# Side-chain edits in a minibinder against an actinomycete nucleotidyltransferase domain-containing protein

A tyrosine on a loop of the target lay within hydrogen-bonding reach of the binder's backbone, in a site built largely from loops. The target was a nucleotidyltransferase domain-containing protein from Actinomycetes, possibly a single domain of it, and the binder was a helical minibinder of 91 residues. All structures and binding outcomes described here were computed, and none was measured in an experiment.

Target sequence: MTSRPMVGVGMPAALHLEAFGREIDAAFGHLPYLVGTAAVGKQWRDVDVRLILPDEEFDTLFPAVDPEQPDGRWGLLCAALSELARQRTGLPVDFQIQRMSVANDRYPGPRLALGIHDRNGQ

Starting binder: SIEEDKKEIEEYFEKIFEILQKEKKKYVEKKGRDSYAFLKKKKIEKILKKVGVKKGTKIYNFLYRILRGFRGMVTKEEVLLQLEVFLENEQ

Structure prediction before any mutation:
């Protein structure tokens, strides 16, 4: 029986997605998650990846601004990391950083952590 | 290999999951957040010690990495899916 590391993602893209997850963990201290249709099956258009940060950590990185000045750093960082993930994996990755309370209230599971596996189960 | 240890890992995980359910219930009651966010380094180490997994072993390192992946999860089903996918990928 051959390895099947992601529910809706085949090899070798699955290995690259895991490596991307480890890069995110190294930078932010948290593993990101595969969510949405790709987490449960193979009929997907985008590969949705979410870095879900505890509220306090999210708010430190993206402090609240007034309603007329939304945090452009959030948008730019999400766009830049989406592009990096696409280059790393060859998949149409949609990467977003989310506040944990918002993610849990608005986007309940399932979630599949990225970056736990490597080639020999390390 | 981890594949050869699959049964042992599943038995440890059953005990770990019972602890996780109790800790999550306390966490939800205290913080109002339905997640496993309480699984920081020290808590994971405490749980593994309580279950009897020896530090420095391959199984310890494996279970530690799995538990780190649970921190942003909300449901039991997410946790079990992650374990299932991981065990399939170690074959």
């Amino acid at each position: 029986m051959t390895s099947r590391p992601m529910v809706g993602v085949g090899m070798p893209a699955a290995l690259h997605l895991e490596a991307f997850g480890r890069e995110i963990d190294a930078a932010f201290g948290h593993l990101p998650y595969l969510v949405g249709t790709a987490a449960v099956g193979k009929q997907w258009r985008d590969v949705d990846v979410r870095l879900i940060l505890p509220d306090e950590e999210f708010d430190t990185l993206f402090p609240a601004v007034d309603p007329e000045q939304p945090d452009g750093r959030w948008g730019l960082l999400c766009a830049a990391l989406s592009e990096l993930a696409r280059q790393r994996t060859g998949l149409p990755v949609d990467f977003q950083i989310q506040r944990m309370s918002v993610a849990n209230d608005r986007y309940p599971g399932p979630r599949l952590a990225l970056g736990i596996h490597d080639r020999n189960g390390q | 290999s981890i594949e050869e240890d699959k049964k042992e890992i599943e038995e440890y995980f059953e005990k770990i999951f019972e602890i996780l359910q109790k800790e999550k219930k306390k966490y939800v009651e205290k913080k109002g957040r339905d997640s496993y966010a309480f699984l920081k380094k020290k808590k994971i180490e405490k749980i593994l010690k309580k279950v009897g997994v020896k530090k420095g072993t391959k199984i310890y390192n494996f279970l530690y990495r799995i538990l780190r992946g649970f921190r942003g999860m909300v449901t039991k089903e997410e946790v079990l899916l992650q374990l299932e996918v991981f065990l399939e990928n170690e074959q």

In the starting model, the backbone of binder Gly69 and Gly72 hydrogen-bonded to that tyrosine, target Tyr33. Binder Arg68 on helix 3 formed a salt bridge with target Asp25, while helix 4 lay along the target loop from Pro110 to His117. Each step made one edit to the parent, meaning the best design up to that point.

## Step 1: p.Gln82Trp

With p.Gln82Trp, on binder helix 4, predicted affinity was lower. The glutamine had rested against target Leu112, Ala113 and Ile116 and hydrogen-bonded to the Ala113 backbone. The variant could not be placed reliably on the target, so its contacts were unknown. A rigid indole may have been too bulky so close to the target's main chain, and the edit was dropped.

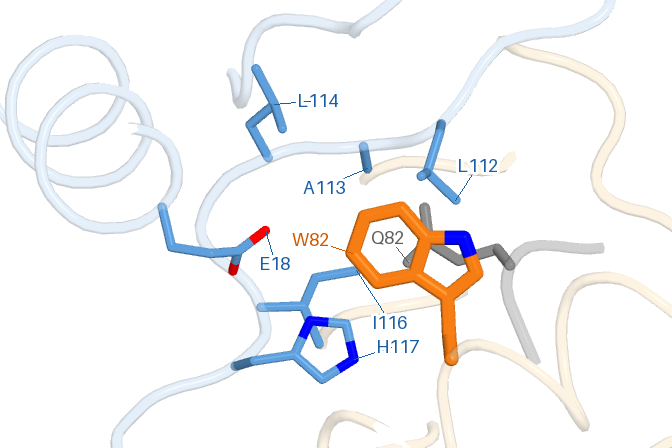
The p.Gln82Trp variant laid onto the parent's pose, with the old side chain in gray, the new one in orange and target residues, including Leu112, Ala113 and Ile116, in blue. Each close-up shows one of several predicted models, with close polar atoms joined by dashes; the discussion ignores those that don't recur across predictions.

## Step 2: p.Gln82Tyr

At the same position, p.Gln82Tyr was strongly disfavored by the calculation, and the parent stayed. Again no dependable bound arrangement emerged. Tyrosine can form hydrogen bonds, but its hydroxyl sits beyond a stiff ring, which probably fitted poorly where the glutamine had met target Ala113.

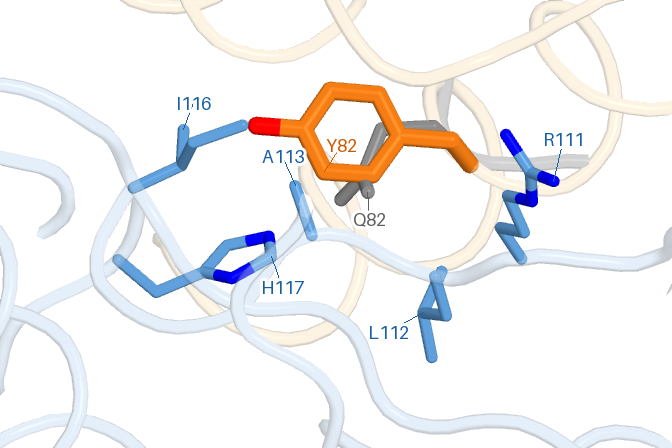
The p.Gln82Tyr variant laid onto the parent's pose, near target Arg111, Leu112, Ala113 and Ile116.

## Step 3: p.Gln82Met

The edit p.Gln82Met gave a far lower predicted affinity and was discarded. Methionine is flexible and close to glutamine in size, but lacks the amide that had bonded to the backbone of target Ala113. That bond may have mattered in this particular parent, although the variant's placement was too uncertain to show it.

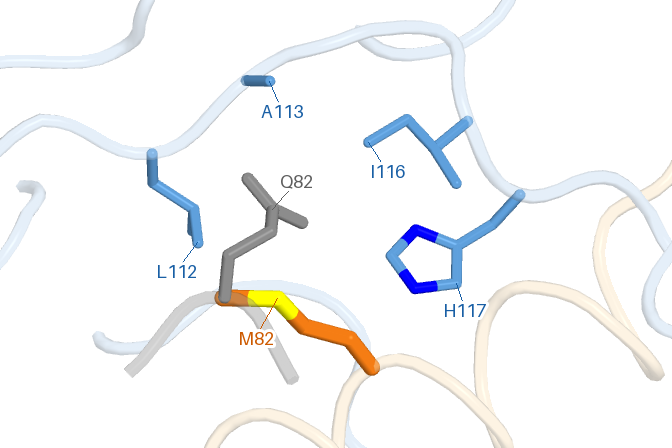
The p.Gln82Met variant laid onto the parent's pose, beside target Leu112, Ala113, Ile116 and His117.

## Step 4: p.Phe62Arg

On helix 3, p.Phe62Arg was favored by the calculation and became part of the parent. The phenylalanine had made no lasting contact with the target, and the arginine only grazed target Gly121, so direct contacts explained little. A positive charge may have suited the neighborhood of target Asp118 better than an aromatic ring did.

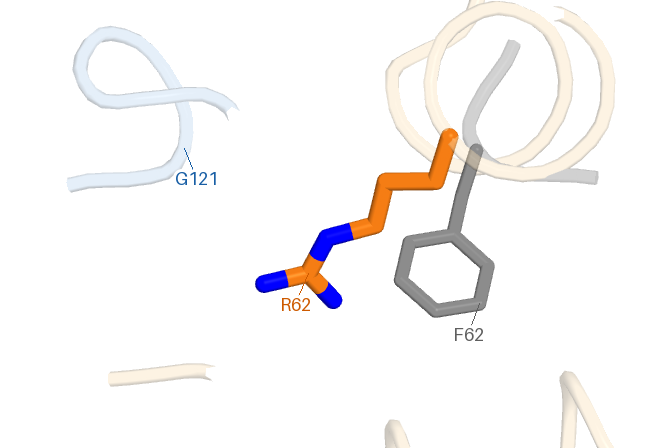
Close-up of p.Phe62Arg with target Gly121.

## Step 5: p.Val74Asn

After p.Val74Asn, in the loop between helices 3 and 4, predicted affinity was higher, and the edit was carried forward. Valine had simply leaned on target Asn104, whereas asparagine hydrogen-bonded to it, a natural pairing of amides. New packing also appeared, including binder Met73 against target Arg111 and binder Val85 against target Leu112. The benefit may have come from this closer seating as much as from the bond.

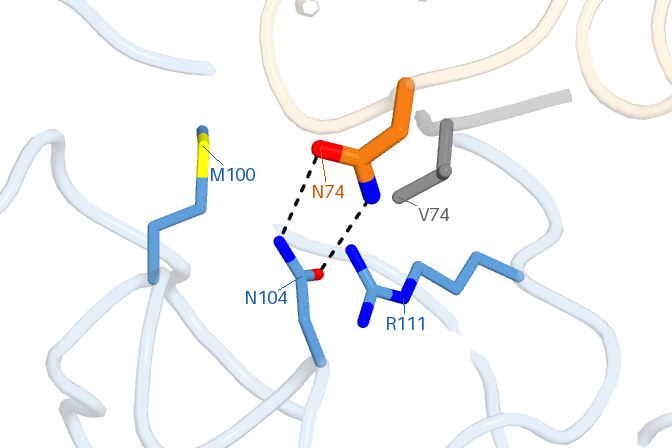
The p.Val74Asn edit among target Met100, Asn104 and Arg111.

## Step 6: p.Gln82Met

Repeated on the parent carrying Arg62 and Asn74, p.Gln82Met left predicted affinity about the same and was not adopted. Methionine preserved the packing against target Leu112, Ala113 and Ile116 but gave up the backbone hydrogen bond, and binder Arg65 lost touch with target Asp118. The contrast with step 3 suggested that an interface better supported elsewhere could spare the bond. The cost of this edit depended on the design that received it.

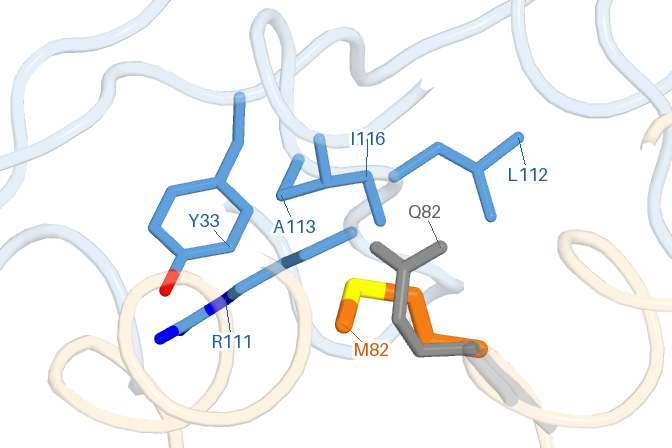
Close-up of p.Gln82Met with target Tyr33, Arg111, Leu112, Ala113 and Ile116.

## Step 7: p.Arg71Lys

The helix 3 edit p.Arg71Lys was neither favored nor disfavored by the calculation, so Arg71 remained. Lysine kept the hydrogen bond to the backbone of target Gly29 and added contact with target His30, while binder Gln82 lost its packing against target Ala113. Either long, basic side chain seemed able to serve as the donor here.

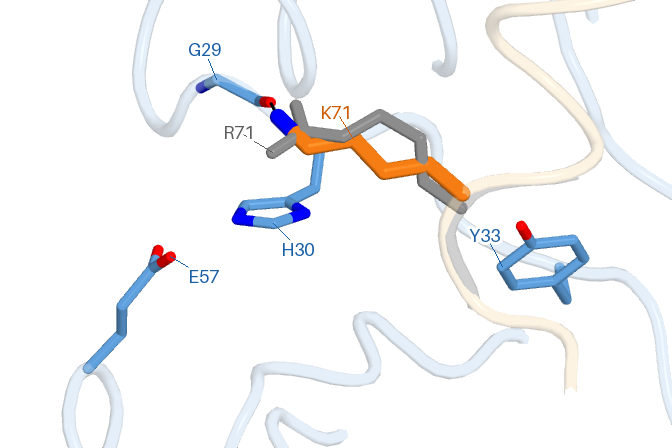
The p.Arg71Lys edit beside target Gly29, His30, Tyr33 and Glu57.

## Step 8: p.Asn61Glu

With p.Asn61Glu, also on helix 3, predicted affinity was essentially unchanged, and the parent stood. Neither side chain engaged the target consistently, which probably explained why the added charge was tolerated. Contact between binder Arg65 and target Asp118 disappeared at no evident cost.

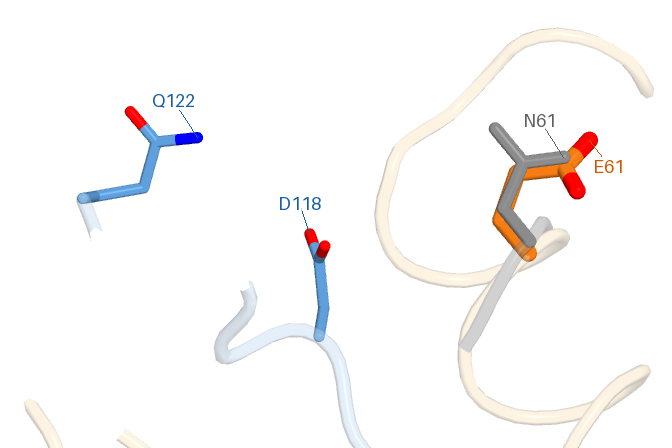
Close-up of p.Asn61Glu with target Asp118 and Gln122.

## Step 9: p.Arg33Asp

The charge reversal p.Arg33Asp, in a binder loop, made predicted affinity far lower and was rejected. The arginine had formed a salt bridge with target Glu56, whereas the aspartate found no stable partner. The binder shifted on the target: its Asn74 lost the hydrogen bond to target Asn104, and its Val85 left target Pro5 and Leu112, although its Asn89 gained contact with target His117. Replacing attraction to Glu56 with possible repulsion may have unsettled the wider interface.

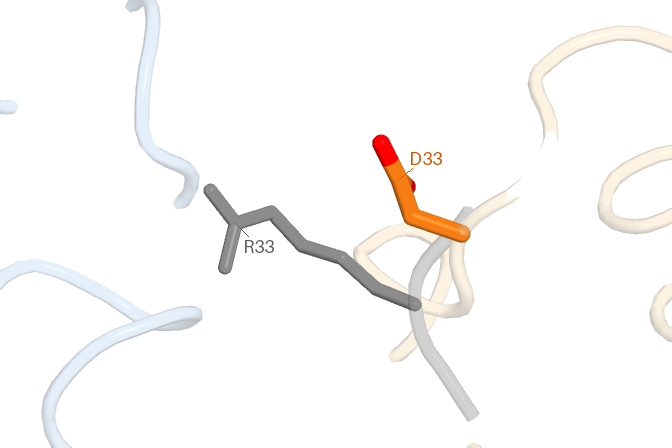
The p.Arg33Asp edit, with the parent laid onto the new pose and no target residue near enough to be drawn.

## Step 10: p.Arg62Lys

Back on helix 3, p.Arg62Lys made no appreciable difference to predicted affinity, and arginine was retained. Neither residue held a persistent target contact in this comparison. The result was consistent with a general preference for positive charge at this position, with little dependence on the shape of the charged group.

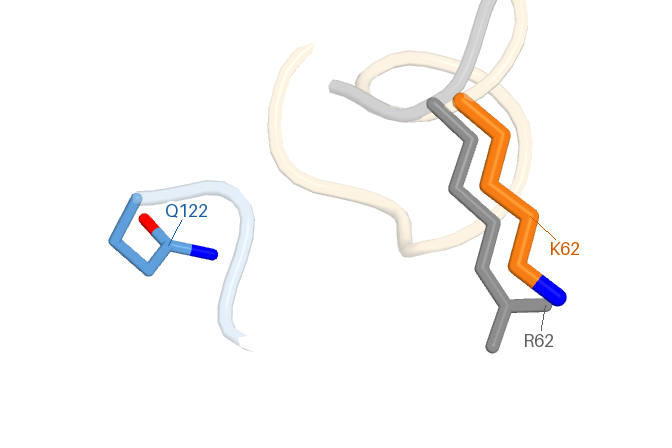
Close-up of p.Arg62Lys with target Gln122.

## Step 11: p.Met73Val

In the loop after helix 3, p.Met73Val was disfavored by the calculation and set aside. Methionine had lain against both target Tyr33 and Arg111, but valine reached only Arg111. Binder Gln82 also lost its packing against target Ala113 and Ile116. The short, branched side chain apparently could not span the space that methionine had filled.

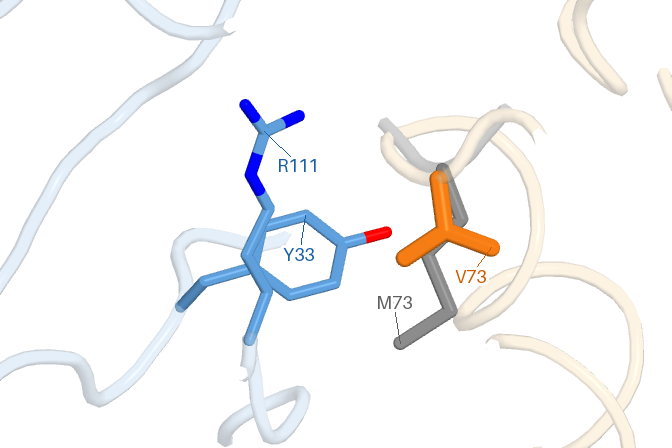
The p.Met73Val edit next to target Tyr33 and Arg111.

## Step 12: p.Met73Tyr

For p.Met73Tyr, predicted affinity was much lower, so Met73 stayed. The calculation gave no trustworthy placement from which to read new contacts. Taken with the valine result, this suggested that the space by target Tyr33 and Arg111 called for both reach and flexibility, which an unbranched methionine offers and a broad ring does not.

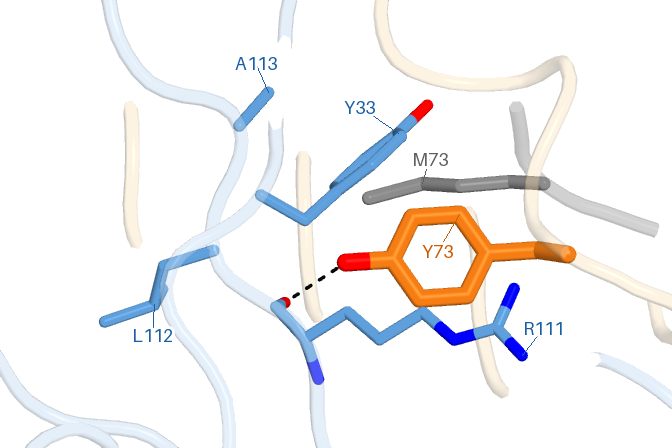
Close-up of p.Met73Tyr with target Tyr33, Arg111, Leu112 and Ala113.

## Step 13: p.Glu90Leu

Near the binder's C-terminus, p.Glu90Leu gave a higher predicted affinity, and the variant became the parent. The glutamate had hydrogen-bonded to target His117, while leucine merely brushed target Asp118. Elsewhere, binder Leu81 settled against target Pro110, and binder Arg65 lost contact with Asp118. Since leucine itself touched so little, the gain may have reflected the removal of a negative charge near Asp118, or the added packing of helix 4.

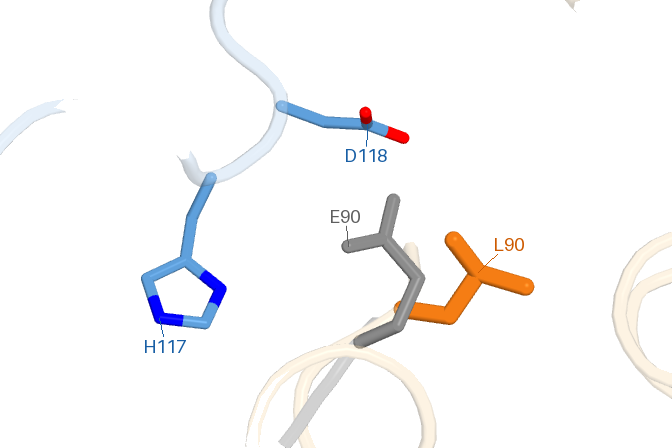
The p.Glu90Leu edit beside target His117 and Asp118.

## Step 14: p.Arg62Glu

When p.Arg62Glu was applied, predicted affinity was lower, and the edit was not kept. In the current parent, binder Arg62 formed a salt bridge with target Asp118, and glutamate offered no lasting contact in its place. An acid would be expected to repel that aspartate. This fitted the whole series at position 62, where arginine and lysine were comparable and both phenylalanine and glutamate trailed arginine.

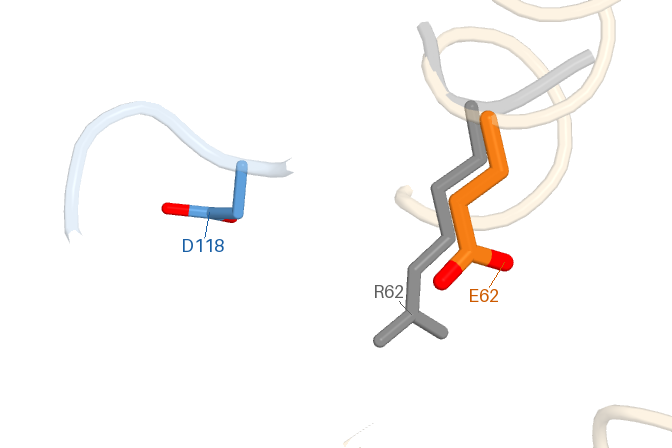
Close-up of p.Arg62Glu with target Asp118.

## Step 15: p.Glu78Gln

The helix 4 edit p.Glu78Gln was favored by the calculation and joined the parent. The glutamate had formed a salt bridge with target Arg111 in the starting model, but by now it only skimmed Gly109 and Arg111. Glutamine hydrogen-bonded to the Gly109 backbone and lay against Arg111. Its amide can donate to a backbone carbonyl, as a carboxylate cannot, which plausibly accounted for the gain. Meanwhile, binder Asn74 exchanged its hydrogen bond to target Asn104 for simple packing.

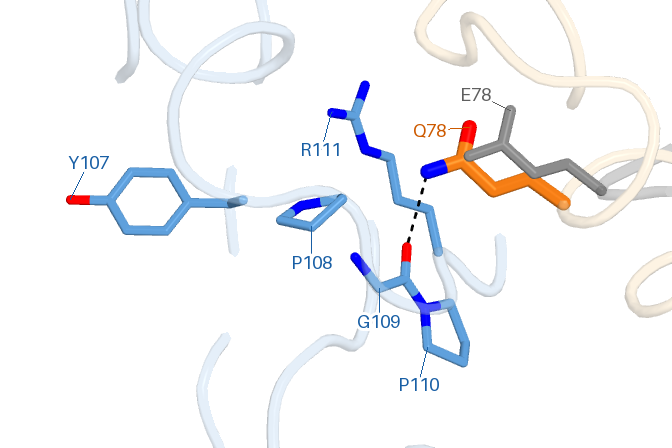
The p.Glu78Gln edit along the target loop from Tyr107 to Arg111.

## Step 16: p.Glu88Gln

Farther along helix 4, p.Glu88Gln left predicted affinity roughly level and was not carried forward. Glutamate had made glancing contact with target Thr2 and Arg4, and glutamine kept only a light touch on Arg4. Binder Val85 regained contact with target Pro5. The chemical exchange matched that of step 15, but here the amide found no hydrogen-bond partner.

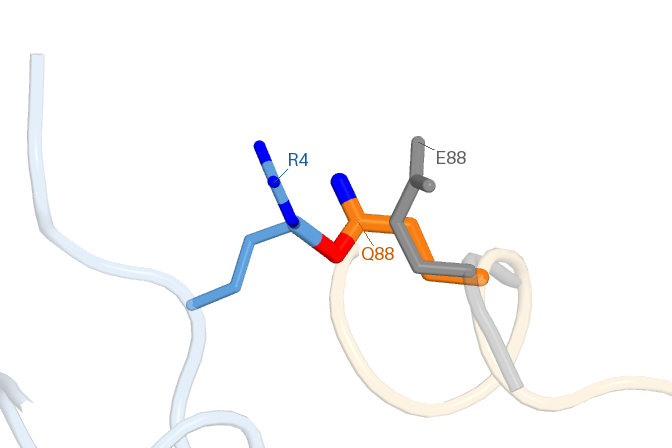
Close-up of p.Glu88Gln with target Arg4.

## Step 17: p.Asn89Tyr

At the end of helix 4, p.Asn89Tyr came out about even with the parent in the calculation, and Asn89 was kept. Asparagine had hydrogen-bonded to target Thr2 and rested on His117. Tyrosine bonded instead to the backbone of target Pro5 and spread across Pro5, Met6 and His117. The broader contact brought no predicted benefit, perhaps because losing the Thr2 bond offset it.

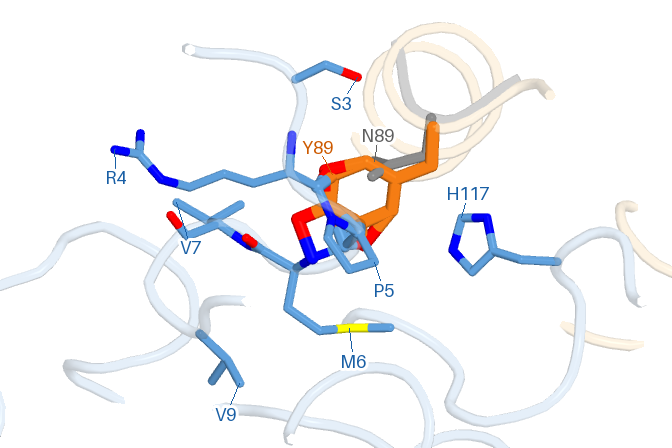
The p.Asn89Tyr edit among target residues including Arg4, Pro5, Met6 and His117.

## Step 18: p.Gln91Asn

Shortening the binder's terminal side chain with p.Gln91Asn had little effect on predicted affinity, and the parent was unchanged. Both amides made only faint contact with target Asp118. A probably mobile chain end had little to gain or lose from one methylene group.

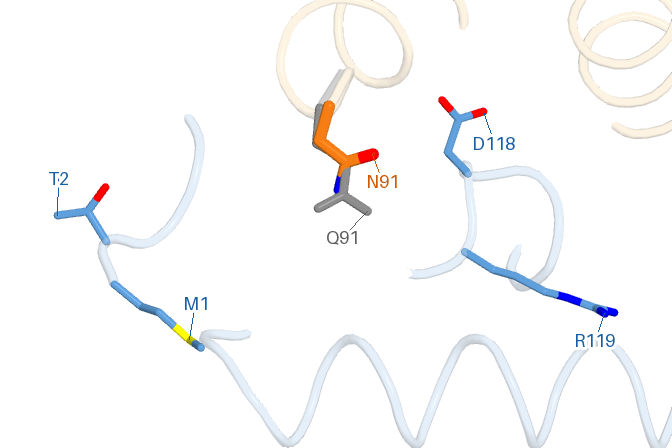
Close-up of p.Gln91Asn with target Met1, Thr2, Asp118 and Arg119.

## The design with p.Phe62Arg, p.Val74Asn, p.Glu78Gln and p.Glu90Leu

The best design of the series was the variant from step 15, which carried these four edits. Its predicted affinity was far higher than that of the starting binder, and its interface was modelled with confidence.

Final binder: SIEEDKKEIEEYFEKIFEILQKEKKKYVEKKGRDSYAFLKKKKIEKILKKVGVKKGTKIYNRLYRILRGFRGMNTKEQVLLQLEVFLENLQ

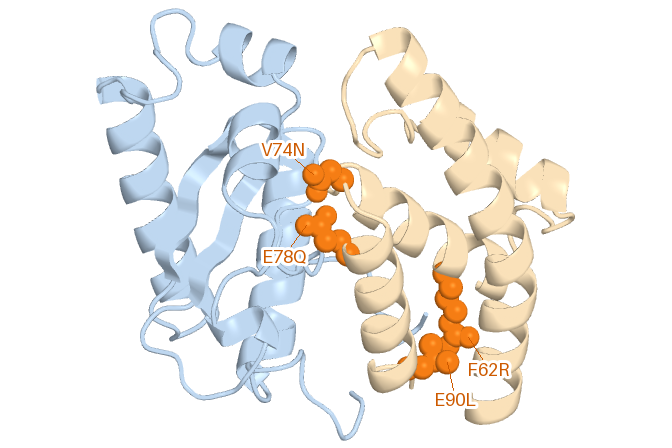
The whole final complex, with the target in pale blue, the binder in pale orange and the side chains that differ from the start as orange spheres.

## What this target wants from a binder

The predictions favored a binder that hydrogen-bonded to the exposed backbone of the target's loops. Binder Arg68 and Arg71 reached target Gly29, Gln78 reached Gly109, Gln82 reached Ala113, and Arg65 reached Ile116. An amide was preferred to an acid at binder position 78, and lysine served about as well as arginine at 71. Glutamine was the most dependable choice at 82, where methionine was tolerated only in an improved parent.

Around target Tyr33 and Arg111, the models used the backbone of binder Gly69 and Gly72 and favored a long, flexible methionine at 73, followed by asparagine at 74 facing target Asn104. Binder Leu81, Val85 and Phe86 supplied nonpolar packing along target Pro110, Leu112, Ile116 and His117, and binder Arg68 paired with target Asp25. The two glycines, those three nonpolar residues, Arg65 and Arg68 were never edited, so their roles rested on modelled contacts alone.

Near target Asp118, the calculation favored a basic residue at binder position 62 and leucine over glutamate at 90. It was largely indifferent to the edits tried at 61, 88, 89 and 91, even when they added contact. The choices it argued against were acids at binder positions 33 and 62, aromatic rings at 73 and 82, and a side chain at 73 too short to reach the target's tyrosine.